Engineer: The target is the enamine deaminase RidA from Chloroflexota: MIERINPFSFGAFGHYSQGIKIDLGVKTMVLVAGQLAINEDSSPFAPGDFTAQTHFIFERISTVLEASGATLEDVVKALVFITDASRYKEVSDVRNQYFEKARPASAVVEISDTIIEGCNVEIEVMAMIDNP

The starting antibody Fv, numbered sequentially along each chain, is: VH: EVQLVESGGGLVQPGGSLRLSCAASGYFFDYHYHNWVRQAPGKGLEWVGRIYPYNGNTQYSGKFKGRFTISADTSKNTAYLQMNSLRAEDTAVYYCARNRDVDITSWHVWGQGTLVTVSS VL: DIQMTQSPSSLSASVGDRVTITCRSSQSISYDDGSNSLEWYQQKPGKAPKLLIYKASTLQSGVPSRFSGSGSGTDFTLTISSLQPEDFATYYCFQGYSKIFTFGQGTKVEIK

Backbone model:
């Protein structure tokens, strides 16, 4: 069974879900779409502030996970995209705070831009939870 | 543990002022909306306003604009409600509530409230 | 401001009853994607409100499945399929569609 999760008060940008919950039997897998630091009105949050944007993104990720019955502690894989590798430490310091317990398999990749001007960080995650 | 604790309520005379505090713990205070909601005795819930501590942006119900001011101190993880020119009808329990994320609603974290009594 | 009108103002019911509470907004609170900015809160005497349902029909984590929400546009319903002793409380609907938030007047559910 596949369940689509859209917990935010405004809709997704385009034809995708913020989260996908897949019942695999003994475990459920939760896929979280790449999150951007984007305001309710689709404007970028805190352009150029990599630390603030990363906090914003992790709070969005946490919301999708909780609506799916998971938490950040359940994250097993993270992909982090940044527009400026010289700002890596600002992003990784925040990531390490949110992932203190989970310690997922992780990649950080420099990209030219995200799809939204002023959004400097994009993060997608996968979580795994035990079924009852 | 995610917690909100209100304080600063009490008895005040009409025309007086009072500052309420909402102390937050267990999360990154700057990056969540914080709301003030009040409830007069025997009455329903009434939204007062909100703040986003990262940038200090506020919004108020028009009923309270000009008399009540919401602020935040990010170094203390505390939101404030400054109430001026208090009237008897401002007697209420005042709650603070936090949204789940960067959305401004879905308040699943609430304090236990602080009582403000405005009487002579 | 968007006014939220609940019905009934109060009701008496027995454990095991199906309870239905309605909420009407003074204007549509639906977004273009069909989602609705309607929430339901439960409040017991002397306690802070508790979020039950958001986006009209999505249960908050930890809320029993006997609670359900439905509706769209201006007309919304909270249903408790089989009332339990811990469900005697006051219920509020809430809209966050406008930047100025409003609650319904409340519906008190009492034991018969």
């Amino acid at each position: 069974m596949i369940e689509r999760i859209n917990p935010f008060s405004f809709g997704a940008f385009g034809h995708y879900s913020q989260g996908i919950k897949i019942d695999l039997g003994v475990k459920t897998m939760v896929l979280v779409a790449g999150q951007l630091a984007i305001n309710e009105d689709s404007s970028p949050f805190a352009p150029g502030d990599f630390t603030a944007q990363t906090h914003f993104i992790f709070e969005r990720i946490s919301t999708v996970l909780e609506a799916s019955g998971a938490t950040l502690e359940d994250v097993v894989k993270a992909l982090v995209f940044i527009t400026d590798a010289s700002r890596y430490k600002e992003v990784s310091d925040v990531r390490n705070q949110y992932f203190e317990k989970a310690r997922p398999a992780s990649a950080v990749v420099e990209i030219s831009d995200t799809i939204i001007e002023g959004c400097n960080v994009e993060i997608e995650v996968m979580a795994m939870i035990d079924n009852p | 543990e995610v917690q909100l604790v209100e304080s600063g309520g009490g008895l005040v005379q009409p025309g007086g002022s009072l500052r309420l505090s909402c102390a937050a713990s267990g999360y990154f205070f700057d990056y969540h909306y914080h709301n003030w909601v009040r409830q007069a005795p025997g009455k329903g819930l009434e939204w007062v306003g909100r703040i986003y501590p990262y940038n200090g942006n506020t919004q108020y119900s028009g009923k309270f604009k000009g008399r009540f001011t919401i602020s935040a101190d990010t170094s203390k993880n505390t939101a404030y409600l400054q109430m001026n020119s208090l009237r008897a009808e401002d007697t209420a329990v005042y709650y603070c509530a936090r949204n789940r994320d960067v959305d401004i609603t879905s308040w699943h974290v609430w304090g236990q409230g602080t009582l403000v009594t405005v009487s002579s | 401001d968007i006014q939220m009108t609940q019905s009934p103002s109060s009701l008496s019911a027995s454990v095991g009853d199906r309870v239905t509470i309605t909420c009407r907004s003074s204007q549509s609170i639906s977004y273009d994607d069909g989602s609705n900015s309607l929430e339901w809160y439960q409040q017991k005497p002397g306690k802070a409100p508790k979020l039950l349902i958001y986006k009209a029909s999505t249960l908050q984590s930890g809320v029993p499945s006997r609670f359900s929400g439905s509706g769209s546009g201006t007309d919304f319903t909270l249903t408790i399929s089989s009332l339990q002793p811990e469900d005697f409380a006051t219920y509020y609907c809430f809209q966050g569609y406008s930047k100025i938030f409003t609650f319904g007047q409340g519906t008190k559910v009492e034991i018969k």

Analyst: All structures and effects here are computed, not measured by experiment.

Engineer: Imagine heavy-chain Y54K and D101Y together. How would affinity compare with the start?

Analyst: Predicted affinity is far lower. Heavy-chain Y54, in CDR-H2, packs on target F45, A46 and A52 and hydrogen-bonds to D49. Heavy-chain D101, in CDR-H3, meets target F8 and hydrogen-bonds to T63. The variant has no reliable pose, so what takes their place is unknown.

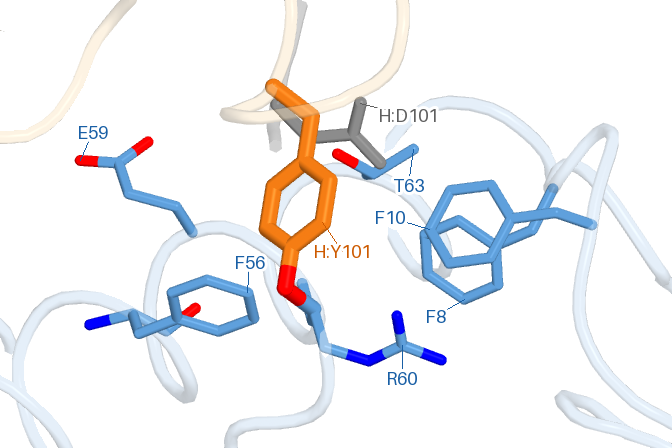
Heavy-chain D101Y near target F8, F56, R60 and T63, with the old side chain gray, the new one orange and the target blue. The close-ups each come from a single predicted structure, whose polar contacts are dashed; the description keeps to bonds found in a majority of the models.

Engineer: Do heavy-chain Y33W, V102Q, S106R and H108L weaken or strengthen the grip?

Analyst: They are predicted to strengthen it, and all four enter the running best. Heavy-chain position 33 still makes no steady contact, and 102 still packs on target F56. Heavy-chain R106 newly grazes target P7 and T63, while L108 loses a faint touch on target E66. Nearby, heavy-chain T105 gains a hydrogen bond to target S9. CDR-H3 may sit better, but no single replacement can take the credit.

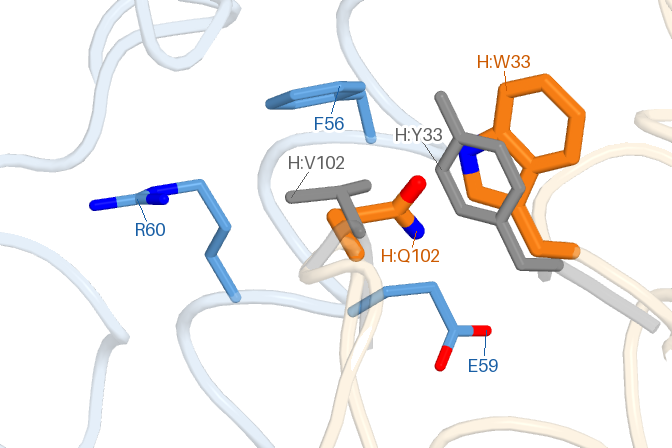
Heavy-chain V102Q and Y33W with target F56, E59 and R60.

Engineer: Do heavy-chain F28M and Y31L disrupt association?

Analyst: Yes, severely in the prediction, with no trustworthy pose. In CDR-H1, F28 rests on target H55, Q97 and Y98, and heavy-chain Y31 on target A52 and H55. The replacements remain hydrophobic, so this helical surface may need flat aromatic rings specifically.

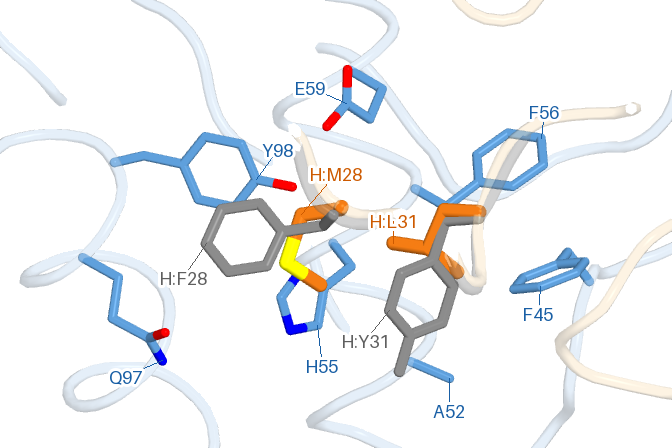
Heavy-chain F28M and Y31L, laid onto the earlier pose, with target A52, H55, Q97 and Y98.

Engineer: Will the target be bound less tightly after heavy-chain R106W and light-chain D33Y?

Analyst: No, more tightly in the model, and both join the running best. Heavy-chain W106 packs on target P7 and T63, which arginine only brushed. Light-chain Y33, in CDR-L1, keeps contact with target G11 but gives up aspartate's backbone hydrogen bond. The heavy-chain T105 bond to target S9 also goes. A broad ring against proline plausibly outweighs these losses, though neither replacement is isolated.

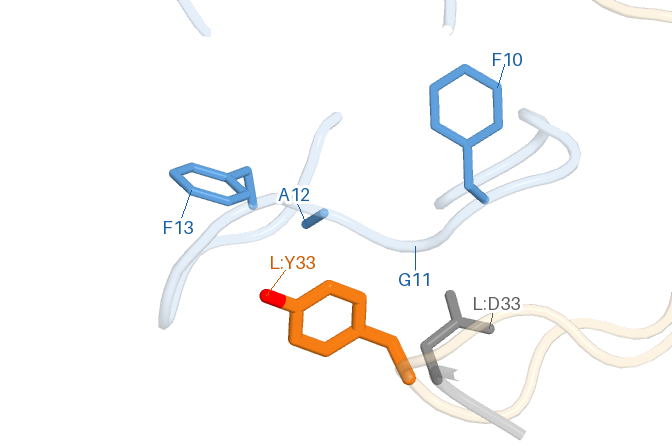
Light-chain D33Y with target F10, G11, A12 and F13.

Engineer: Is the variant with heavy-chain D101Y and light-chain Y31F, K55V and K99H a weaker or stronger partner?

Analyst: Much weaker, the prediction suggests. Heavy-chain Y101 packs on target F56, E59 and R60 but lacks the hydrogen bond to T63. Light-chain F31 keeps target S9 and loses F10. Light-chain V55 drops the bond to target N6's backbone, and light-chain H99 cannot keep the salt bridge with target E40. Added packing apparently fails to repay the polar losses.

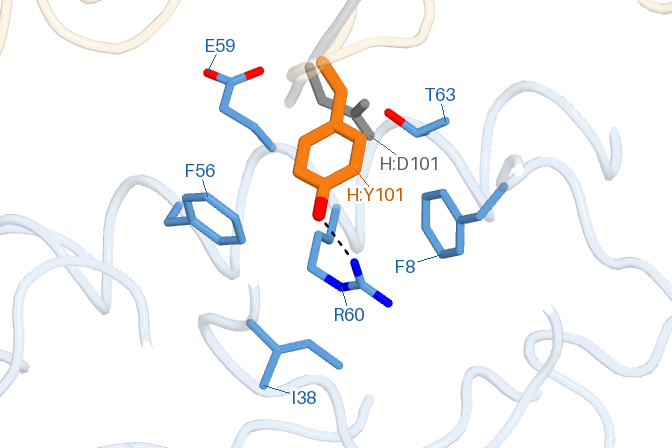
Heavy-chain D101Y with target F56, E59, R60 and T63.

Engineer: Your verdict on heavy-chain F28H and I104D: help, hindrance or neither?

Analyst: A large predicted hindrance, leaving no dependable pose. Histidine offers a smaller, more polar ring to target H55, Q97 and Y98. Aspartate puts a charge in CDR-H3 where isoleucine just grazes target S9. Either could be responsible.

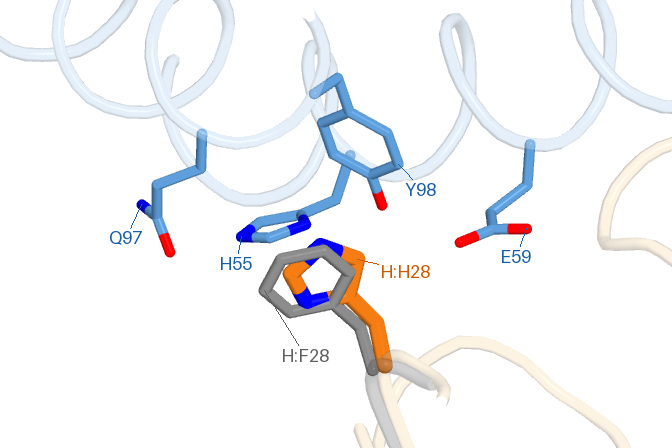
Heavy-chain F28H, laid onto the earlier pose, with target H55, Q97 and Y98.

Engineer: Suppose the running best takes heavy-chain Y54F and D101R with light-chain Y33R and K99T. How does affinity compare?

Analyst: Computed affinity is far lower. Heavy-chain F54 keeps its packing but has no hydroxyl for target D49. Heavy-chain R101 meets target F56 and loses the T63 bond. Light-chain R33 shifts from target G11 to F13, and light-chain T99 forfeits the salt bridge to target E40. Losing three polar links together probably matters.

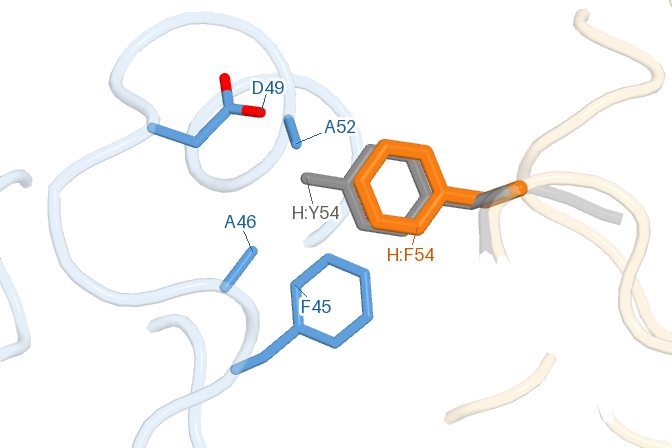
Heavy-chain Y54F with target F45, A46, D49 and A52.

Engineer: Do heavy-chain D101Y and light-chain Y33T loosen or tighten the hold?

Analyst: Neither, as modelled, so the running best stays. Heavy-chain Y101 trades the target T63 hydrogen bond for one to R60 and spreads over F8, F56, E59, R60 and T63. Light-chain T33 leaves target G11, bonds to the S9 backbone and packs on F10. Tyrosine at 101 can evidently be accommodated, which suggests its companion replacements contribute to the earlier losses.

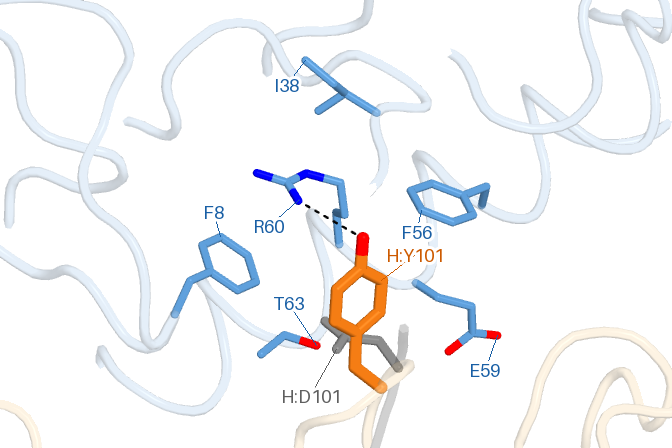
Heavy-chain D101Y with target F8, F56, E59, R60 and T63.

Engineer: Is association disrupted by heavy-chain Y52F, Y54P, D103S and I104T?

Analyst: Yes, badly, by prediction. Heavy-chain F52 still meets target F45, but heavy-chain P54 retains only that contact, losing target A46, A52 and the D49 bond. Heavy-chain S103 adds hydrogen bonds to target S9 and R60, and heavy-chain T104 packs on target F8. The damage in CDR-H2 seems to outweigh those new CDR-H3 contacts.

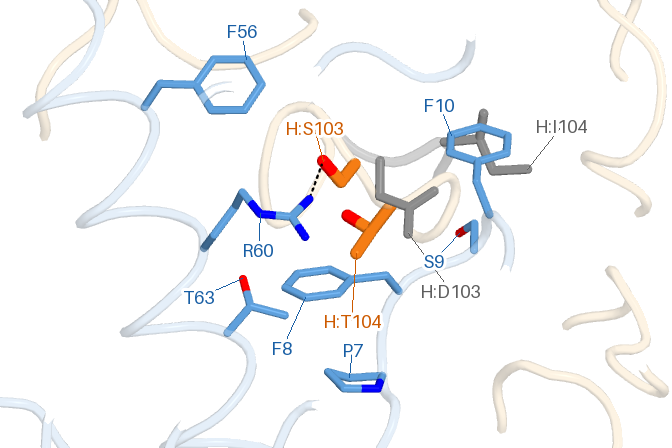
Heavy-chain D103S and I104T with target F8, S9 and R60.

Engineer: Will binding be less tight after heavy-chain W33Y and Q102V?

Analyst: No, about equally tight in the prediction, and the running best keeps W33 and Q102. Neither ring at 33 steadily touches the target, and both residues at 102 pack on target F56. Since undoing this pair changes little, the earlier gain may owe more to heavy-chain positions 106 and 108.

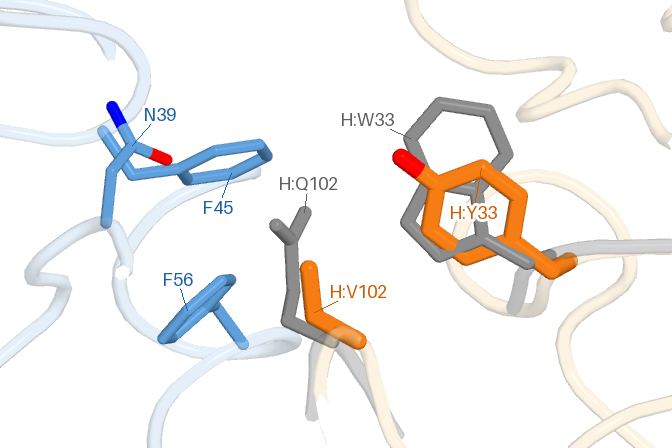
Heavy-chain Q102V and W33Y with target N39, F45 and F56.

Engineer: Do heavy-chain F28M, Y31L, D101T and W106N make a weaker or stronger partner?

Analyst: A far weaker one is predicted, with no credible pose. The design removes both CDR-H1 rings from target H55, the aspartate bonded to target T63, and the tryptophan on target P7. The CDR-H1 pair already fares badly alone, so little can be inferred about the other two.

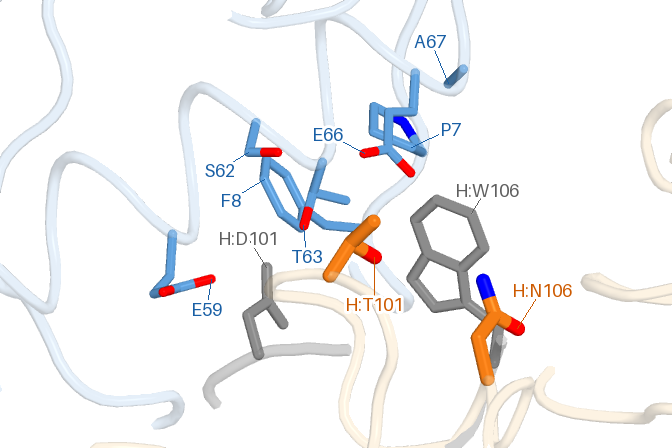
Heavy-chain D101T and W106N, laid onto the earlier pose, with target P7, E59 and T63.

Engineer: How do you judge heavy-chain D103S with light-chain Y33D?

Analyst: A predicted help, and both enter the running best. Heavy-chain D103 only packs on target F8. Serine adds packing on target F10, a hydrogen bond to R60 and a backbone-to-backbone bond with S9, which heavy-chain T105 now also bonds to. Light-chain D33 meets target A12 and F13 in place of G11. A small, neutral residue probably lets CDR-H3 settle against this loop, though the two effects are not separated.

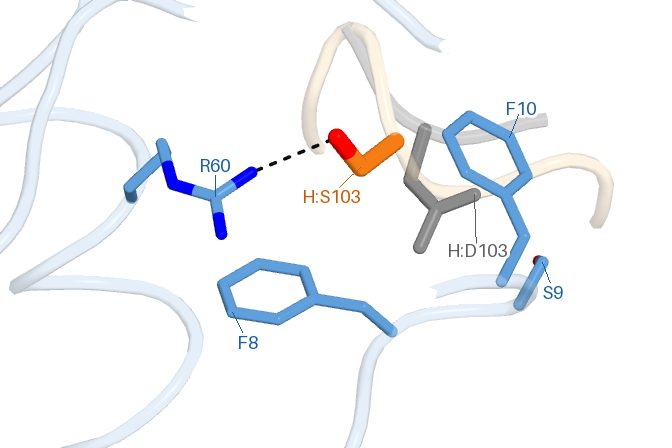
Heavy-chain D103S with target F8, S9, F10 and R60.

Engineer: Picture the running best with heavy-chain D101T and S103R. What happens to affinity?

Analyst: It is expected to be lower. Heavy-chain D101 now bonds to the backbone of target R60, whereas threonine only skims target E40 and F56. Heavy-chain R103 reaches target S9 and E40 but abandons F8, F10 and R60. Neighboring CDR-H3 contacts with target F56 and S62 also vanish, suggesting that the loop is displaced, perhaps by arginine's bulk.

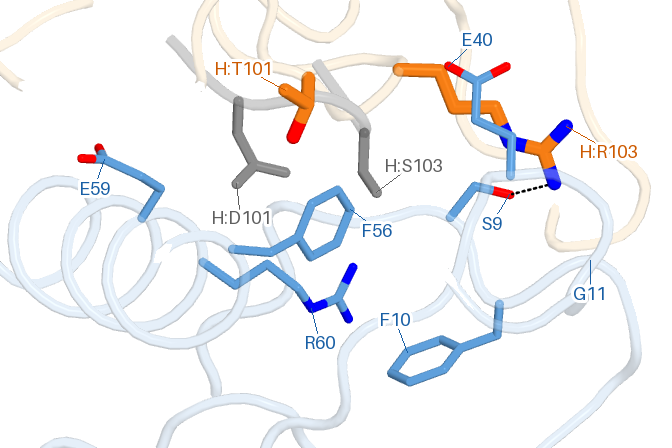
Heavy-chain S103R and D101T with target S9, F10, E40, F56 and R60.

Engineer: Would heavy-chain F28E and light-chain K55R weaken or strengthen the grip?

Analyst: They greatly weaken the modelled grip. Heavy-chain E28 still touches target H55 and Y98 and hydrogen-bonds to Q97. Light-chain R55, in CDR-L2, keeps the backbone bonds to target N6 and F8, though its packing moves from F8 to N6. Light-chain D33 loses target A12. These modest shifts hardly explain the drop, but exchanging a ring for a charge may be costly.

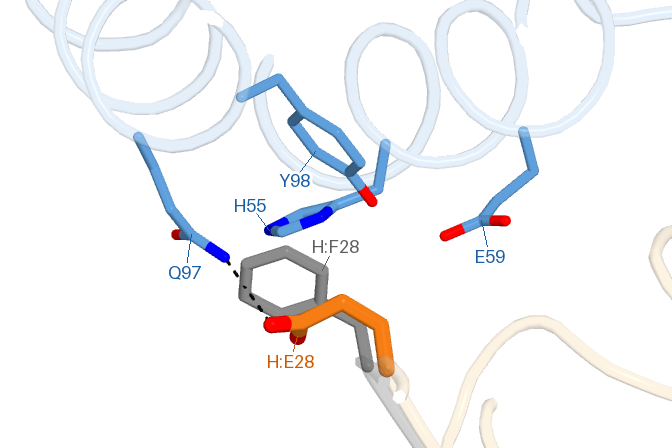
Heavy-chain F28E with target H55, E59, Q97 and Y98.

Engineer: Which design is best overall?

Analyst: The one with heavy-chain Y33W, V102Q, D103S, S106W and H108L and the original light chain. It has a confidently modelled interface and is predicted to bind far better than the start: VH: EVQLVESGGGLVQPGGSLRLSCAASGYFFDYHWHNWVRQAPGKGLEWVGRIYPYNGNTQYSGKFKGRFTISADTSKNTAYLQMNSLRAEDTAVYYCARNRDQSITWWLVWGQGTLVTVSS VL: DIQMTQSPSSLSASVGDRVTITCRSSQSISYDDGSNSLEWYQQKPGKAPKLLIYKASTLQSGVPSRFSGSGSGTDFTLTISSLQPEDFATYYCFQGYSKIFTFGQGTKVEIK

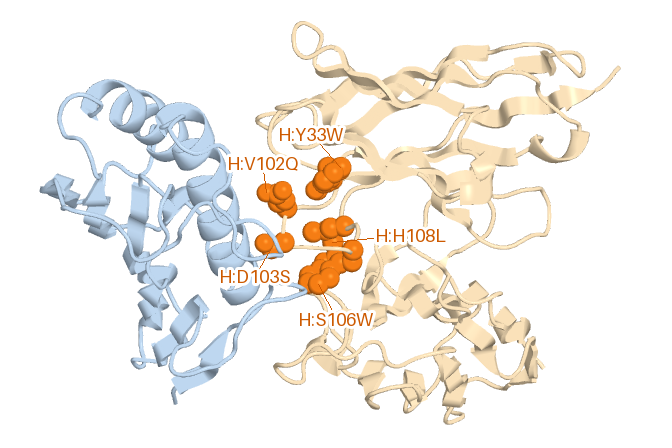
The final complex, with the target pale blue, the binder pale orange and side chains that differ from the start as orange spheres.

Engineer: What does this target want from a binder?

Analyst: The predictions favor aromatic rings at heavy-chain 28 and 31 around target H55, and tyrosine at heavy-chain 54, packing on target F45 while bonding to D49. In CDR-H3, they favor R100 paired with target E59 and E66, and small polar S103 and T105 along target F8 to F10. Tryptophan at heavy-chain 106 accompanies a gain, although its contacts do not persist in the final model. Heavy-chain 101 accepts aspartate or, in one setting, tyrosine, while heavy-chain 33 and 102 and light-chain 33 allow some variety.

The predictions also favor keeping light-chain K55 for the target's N6 and F8 backbone, and possibly light-chain K99, which bridges to target E40 in earlier designs. They argue against losing the aromatic anchors, placing bulk at heavy-chain 103 or trading several polar links for packing, though all of this rests on replacements made in combination.